Side-chain changes in a minibinder against a Thermus response regulator

The starting design is a 66-residue minibinder that lays one strand and several loops against a largely helical patch of its target. That target comes from a Thermus response regulator with CheY-like receiver, AAA-type ATPase and DNA-binding domains.

Target sequence: MAALSDALLFMSRNEALRAYLELVLTEKGIPVVYFDSAREGLFWLVDHTPRAILLDTDLDVDPFAVASRIRHVRRLKDIPLGVIIEPQEKLRTTAEVVRVRPLEKPLTREKLFGFLQAG

Starting design: MTLEEAAKKYGKFLVKLKKEPEPLYAQTDPDDPDQFIFLDEDGDIEALMPKSMDPATHKLGLKILN

Backbone model:
């Protein structure tokens, strides 16, 4: 079986958002595994199972396409999976990808911890 | 041999990944030509991988068993 990890996997080109997530999640002892490309993040998922996956729209590949790929993998299909969106993007998420949590900016501590606690 | 060469030659083939206890069946994803899927014996997808990462498979300890 792929290795279990207590980490949040975060895929985004936004380094400032990465730094914010690391700061906030360090308070809870939750590691962040970060990639600035979807292909590297998907490659990491070949042999790791994170506690949660968070995708940004600022990414080299459409994050909903990435989410759709992840949801086809049996060991990953039930892991909390979120996509950080601008408010104007809400309608897209309901039409395209099942079981993806849209997280509207701003990504507050309350939204982040609520996402991590949800199944 | 790369995964792409194996997929072209054999279609569906066995691989061993270092962290997986059992070999997996590898093939091009029939729904996405730009990725590989790795299947268990029951046909369930255990992993998927972008084809662009084929040069990095040594990091998975991947061995083609065909």
């Amino acid at each position: 079986m792929a290795a279990l990890s207590d980490a949040l996997l975060f895929m985004s080109r936004n380094e400032a958002l990465r730094a914010y997530l690391e700061l906030v999640l360090t308070e809870k002892g939750i590691p962040v595994v970060y990639f600035d490309s979807a292909r590297e993040g998907l490659f990491w998922l070949v042999d790791h199972t994170p506690r949660a996956i968070l995708l940004d729209t600022d990414l080299d590949v459409d994050p909903f396409a990435v989410a759709s790929r992840i949801r086809h993998v049996r060991r990953l299909k039930d892991i909390p999976l979120g996509v950080i969106i601008e408010p104007q993007e809400k309608l897209r998420t309901t039409a395209e990808v099942v079981r993806v949590r849209p997280l509207e900016k701003p990504l507050t501590r309350e939204k982040l911890f609520g996402f991590l606690q949800a199944g | 041999m790369t995964l792409e060469e194996a997929a072209k030659k054999y279609g569906k083939f066995l691989v061993k990944l270092k962290k997986e206890p059992e070999p997996l069946y590898a093939q091009t994803d029939p729904d996405d030509p730009d990725q590989f899927i790795f299947l268990d014996e029951d046909g369930d997808i255990e992993a998927l991988m972008p084809k662009s990462m084929d040069p990095a498979t040594h990091k998975l300890g991947l061995k083609i068993l065909n």

The binder's fourth strand, including E46 through P50, runs across target R39, L42, F43, V46, R69, V73 and R75. Binder loop residues M53, A56, K59 and L60 gather around target F43, while other loops reach target M1, D47, H48 and R74.

All structures and binding effects described here are predicted by computation, not measured. Each candidate is made from the template, the best design so far, and compared with it. Changes are always in the binder.

1. What does the loop change L60Y do? Result: Computed binding goes down sharply. Binder L60 rests against target F43, V46 and D47, whereas the tyrosine candidate cannot be placed reliably. The larger, more polar ring may not fit there.

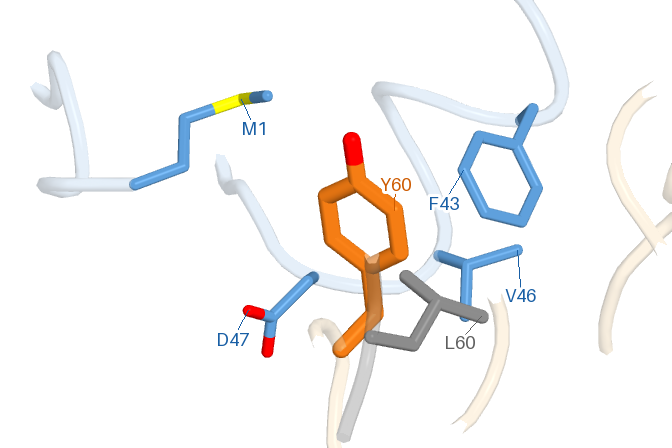
L60Y near target F43, V46 and D47, with the old side chain gray, the new one orange and target residues blue. These views use one predicted model apiece and draw its polar contacts as dashes; the text follows the consensus of the predictions, so the two can differ.

2. How do E46R and S52A fare together? Result: The candidate ranks lower. Binder E46 forms a salt bridge with target R75, and loop residue S52 only grazes target R39. No dependable pose emerges afterward. Repulsion between arginines is plausible, but the two changes are not separated here.

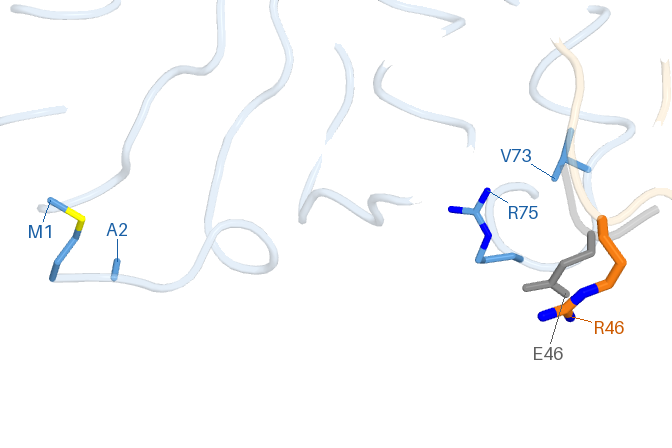
E46R with target M1, A2, V73 and R75.

3. What happens with E20Y, in a loop? Result: The candidate scores above the template and replaces it. Binder E20 contacts target M1, whereas Y20 lies against target A2 and D47 and hydrogen-bonds to R75 and the V46 backbone. A ring with a polar tip seems to suit this mixed surface. Elsewhere, binder E46 switches its salt bridge from target R75 to R74, and binder Q35 loses contact with target R69.

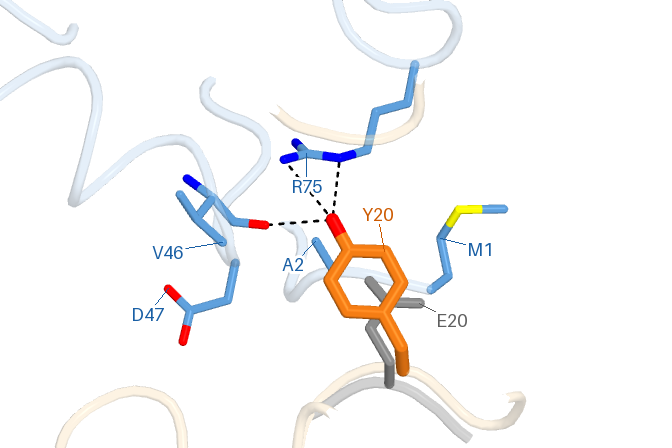
E20Y with target M1, A2, V46, D47 and R75.

4. Where does L60V rank? Result: It is about level with the template, which stays. Valine keeps leucine's contacts with target F43, V46 and D47, suggesting that this position accepts a smaller aliphatic side chain more readily than tyrosine.

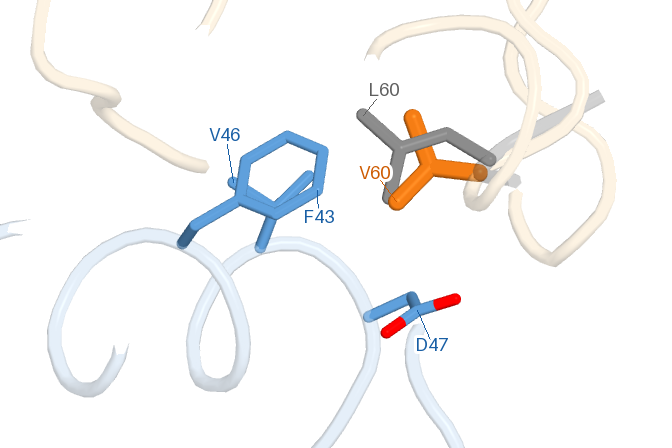
L60V beside target F43, V46 and D47.

5. What is the effect of the loop change K19N? Result: It is predicted to be neutral and is not kept. Like lysine, asparagine touches target D47. It adds a hydrogen bond to that residue and a backbone-to-backbone one with target M1, without evident benefit.

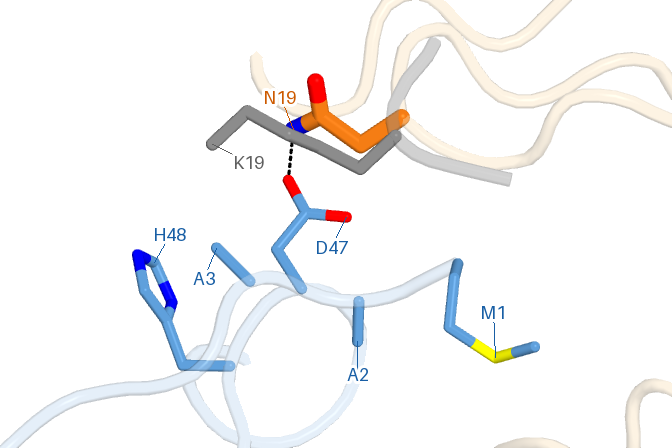
K19N with target M1, D47 and H48.

6. How does M49L, on the fourth strand, compare? Result: It makes a poorer predicted binder. Both side chains lie against target F43 and V46, so the contacts do not explain the drop. Flexible, unbranched methionine may follow this surface more closely.

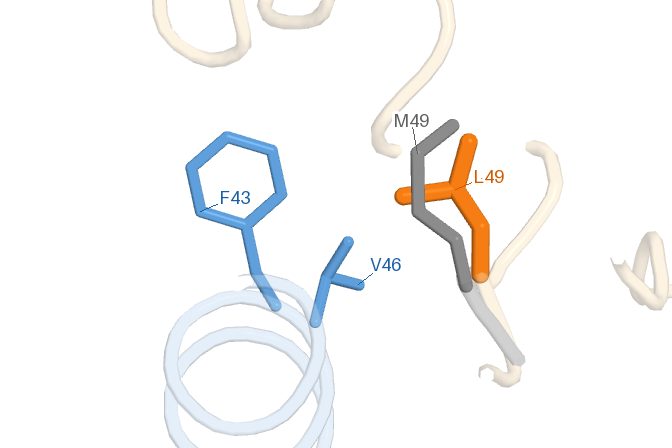
M49L beside target F43 and V46.

7. What follows from D32F, in a loop? Result: Computed binding goes up greatly, and this candidate becomes the template. Binder D32 hardly reaches target R69, while F32 settles against target H72, probably a good partner for its ring. Binder D34 also gains a salt bridge with target R69, binder F38 meets target V46, and binder P50 trades target R39 for F43.

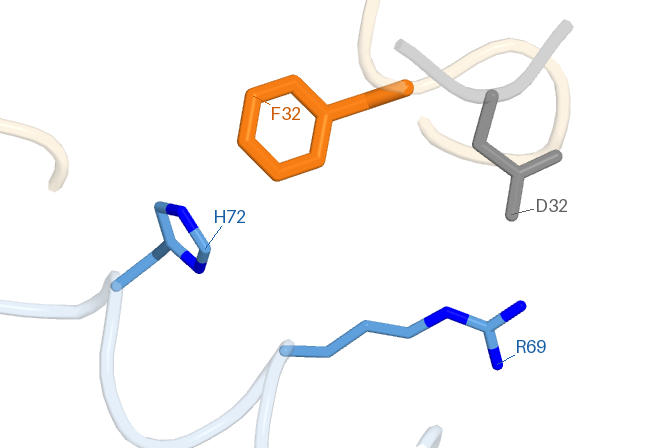
D32F with target R69 and H72.

8. What does L48I do on the fourth strand? Result: The candidate scores below the template. Either isomer contacts target R69 and V73, but the surroundings shift. Binder F32 leaves target H72, and binder P50 leaves target F43. Target R69 loses binder D34 and takes up binder D29, F32 and Q35. This rearrangement may account for the decline.

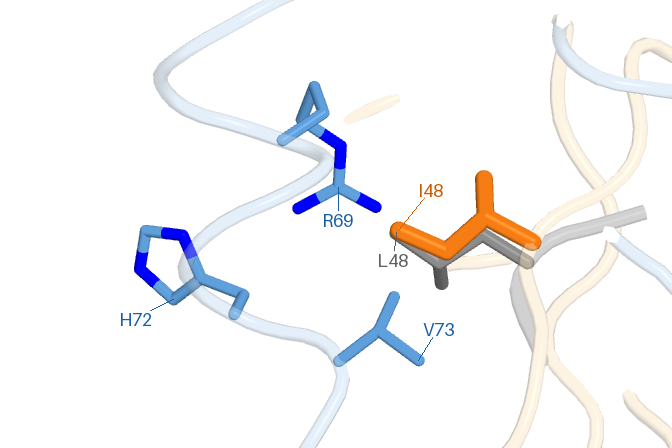
L48I with target R69, H72 and V73.

9. How does E46R fare alone? Result: It is predicted to be strongly deleterious. In this model of the template, binder E46 forms salt bridges with target R74 and R75, and its backbone hydrogen-bonds to the latter. The arginine candidate has no trustworthy placement, consistent with repulsion between like charges.

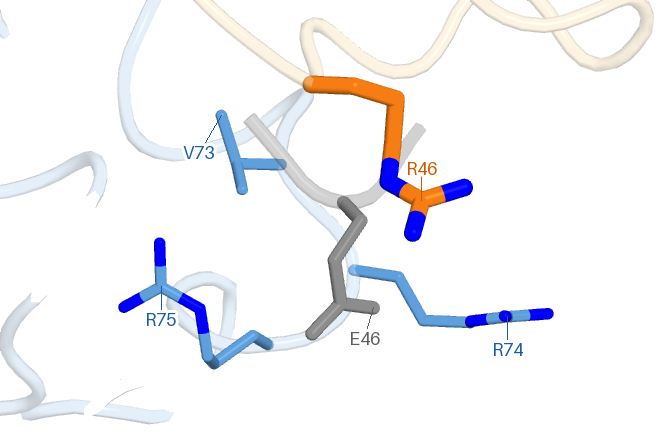
E46R beside target V73, R74 and R75.

10. Where does the loop change P21M leave the design? Result: It ranks far lower. Binder P21 only brushes target M1, and the candidate's pose is uncertain. So slight a contact cannot explain the loss; proline's rigidity may instead shape the loop carrying binder Y20.

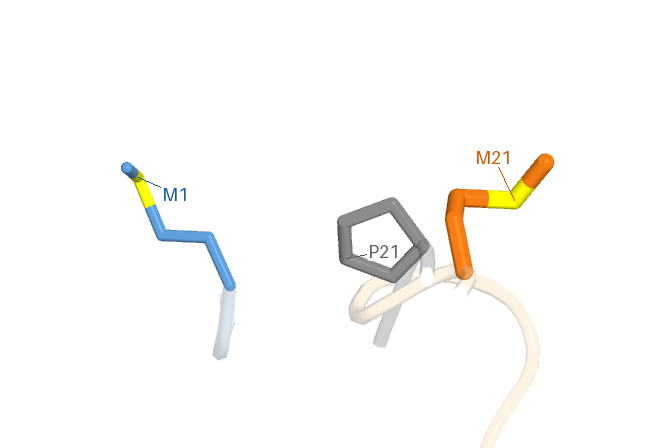
P21M near target M1, with the candidate laid onto the template's pose.

11. What comes of pairing F38V with E46W? Result: The candidate is a much poorer predicted binder. In the template, binder F38 on the third strand touches target V46, and binder E46 pairs with target R74 and R75. The new complex cannot be modelled with confidence. Lost packing, lost charge or tryptophan's bulk could each contribute.

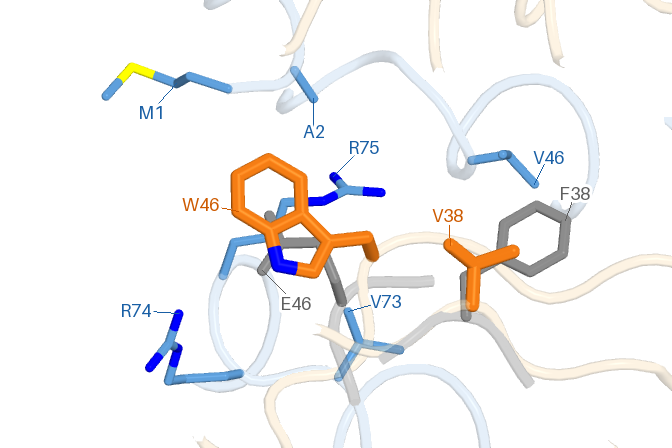
F38V and E46W laid onto the template's pose, near target V46, R74 and R75.

12. How do Q35D and L48I behave together? Result: The pair is predicted to be beneficial, and both changes enter the template. On the third strand, binder D35 keeps glutamine's contact with target R69 and adds a salt bridge, while binder D34 loses its own. Binder I48 still touches target R69 and V73, and among other shifts binder I45 gains target H72. Since L48I alone ranks below the same template, the gain points to Q35D, probably through its charge.

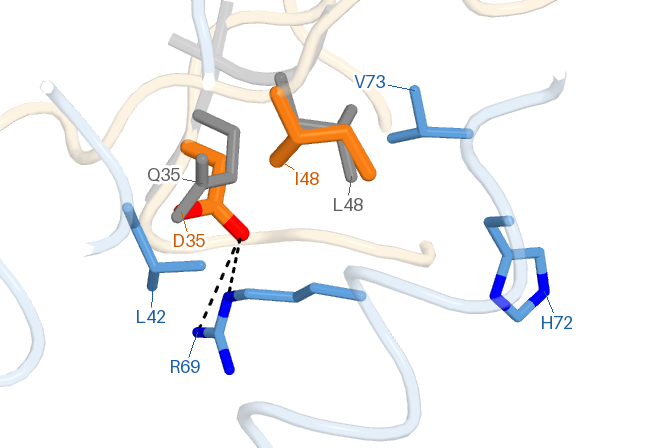
Q35D and L48I with target L42, R69, H72 and V73.

13. What is the effect of D35E? Result: Computed binding goes down. Glutamate retains the packing and salt bridge with target R69, but binder I45 loses target H72. The longer side chain may keep the charge pair at the cost of a less favorable fit nearby.

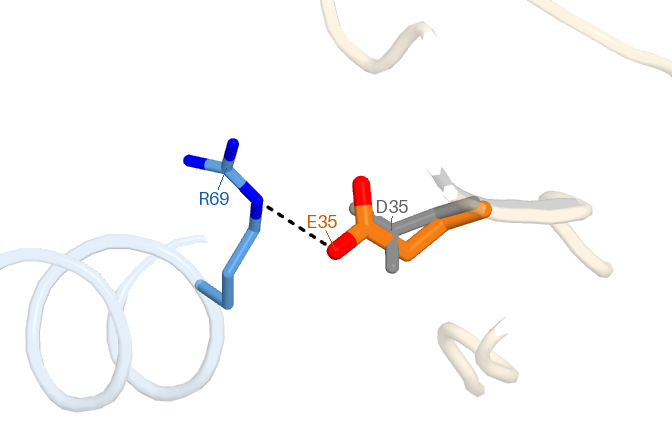
D35E beside target R69.

14. How does T57I, in a loop, compare? Result: Computed binding is essentially unchanged, and the template stays. Threonine and isoleucine both merely skim target F43, so the extra hydrophobic surface probably has little to cover.

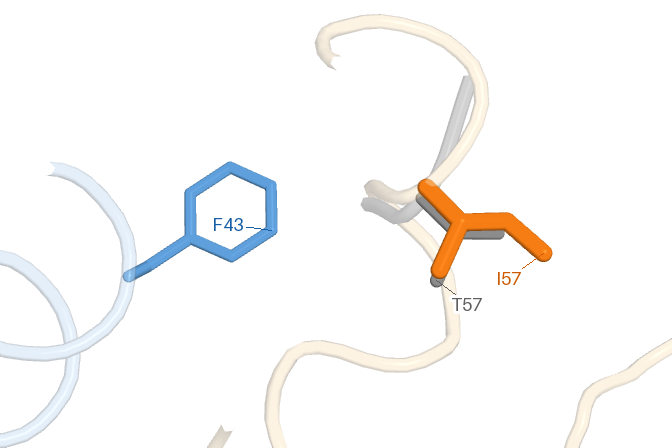
T57I near target F43.

15. What happens with A47F, on the fourth strand? Result: The candidate scores far below the template. Phenylalanine touches target V46 as alanine does, but binder F38 loses that residue. Binder K19 also loses its hydrogen bond to target H48, and binder L60 parts from target D47. The ring seems to crowd its neighbors.

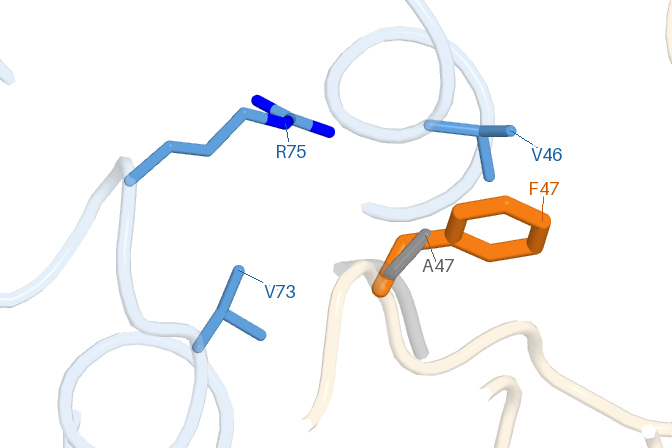
A47F with target V46, V73 and R75.

16. Where does the combination of F32N and D35S rank? Result: It ranks much lower. Binder residue 32 moves from target H72 to R69, and binder S35 offers that arginine a hydrogen bond in place of a salt bridge. Binder I45 also loses target H72. Either change, or both, could be responsible.

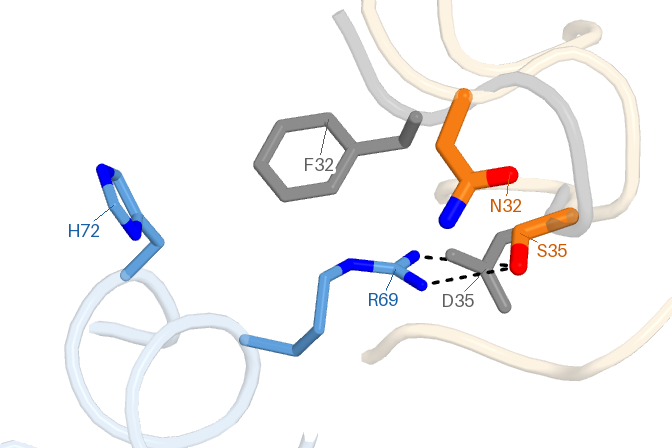
F32N and D35S with target R69 and H72.

17. What do the loop changes D44Y and I45E do? Result: Together they are predicted to be deleterious. Binder Y44 touches target R74 without aspartate's salt bridge. Binder E45 keeps the backbone hydrogen bond with target R74 and adds a hydrogen bond to target H72, but gives up target V73. Binder D35 also loses packing against target R69. Lost charge pairing and lost hydrophobic contact are both plausible causes.

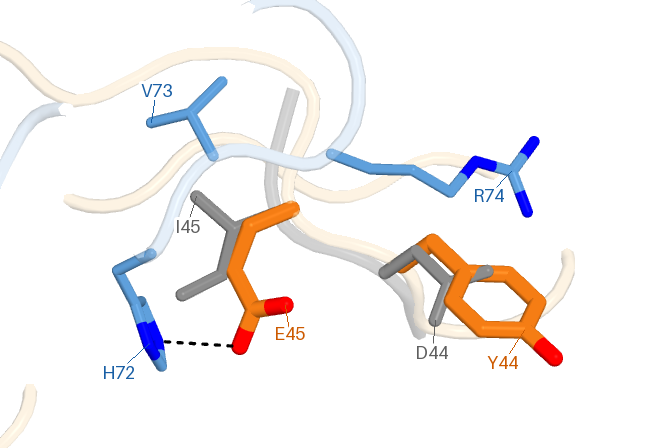
D44Y and I45E with target H72, V73 and R74.

18. How does Y20H fare? Result: It scores about the same as the template and is not carried forward. Histidine keeps the contact with target D47 and the hydrogen bond to the target V46 backbone. Tyrosine's links to target A2 and R75 disappear, as does binder F38's contact with target V46. A smaller polar ring appears sufficient.

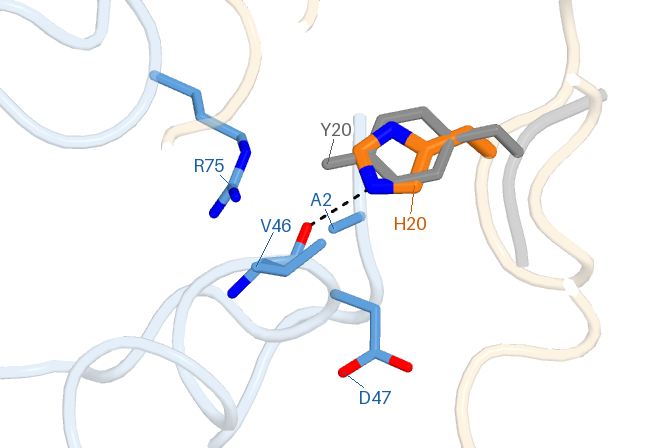
Y20H with target A2, V46, D47 and R75.

19. What follows from A47L? Result: Computed binding goes down steeply. Leucine still meets target V46, but binder K19, Y20 and F38 lose contacts with target H48, D47 and V46, respectively. As with phenylalanine, the likely cause is too much bulk in a tight space.

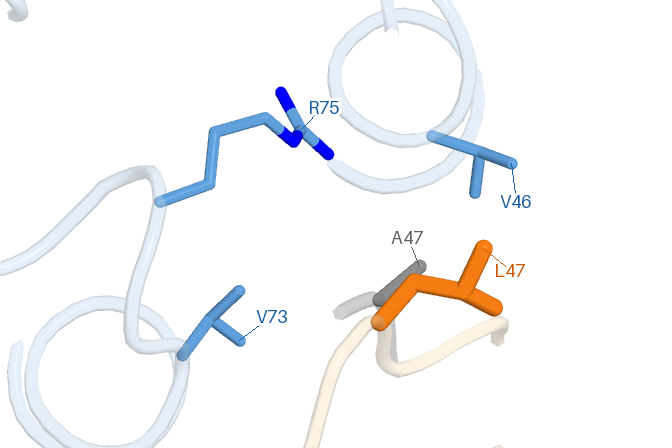
A47L with target V46, V73 and R75.

The best design overall is candidate 12, which carries E20Y, D32F, Q35D and L48I. It ranks far higher than the starting design, and its interface is predicted with confidence.

Final design: MTLEEAAKKYGKFLVKLKKYPEPLYAQTDPDFPDDFIFLDEDGDIEAIMPKSMDPATHKLGLKILN

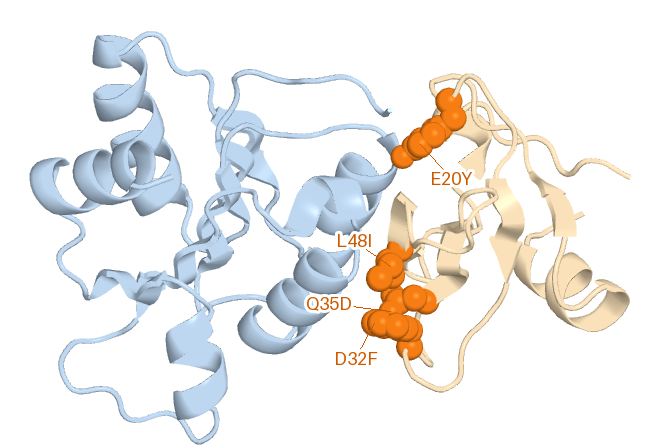
The whole final complex, with the target pale blue, the binder pale orange and side chains that differ from the start as orange spheres.

Against this target, the predictions favor closely fitted nonpolar side chains over target F43 and V46. In the binder, that means a small alanine at 47, methionine rather than leucine at 49, and leucine or valine at 60. Binder I45 and I48 cover target V73, although isoleucine at 48 is supported only alongside D35.

Around that patch, the predictions favor acids facing the target's arginines. Aspartate at binder 35 suits target R69 better than glutamate does. Binder D44 pairs with target R74, though it is never changed alone. Binder E46 is favored over arginine, even though the final model shows only its backbone hydrogen bond to target R75. Rings are favored in two binder loops: phenylalanine at 32 against target H72, and tyrosine or histidine at 20, reaching target D47 and the V46 backbone.

The predictions argue against bulk at binder 47, tyrosine at 60, positive charge at 46 and methionine in place of proline at 21. Binder positions 19 and 57 tolerate the changes tried, with no predicted gain.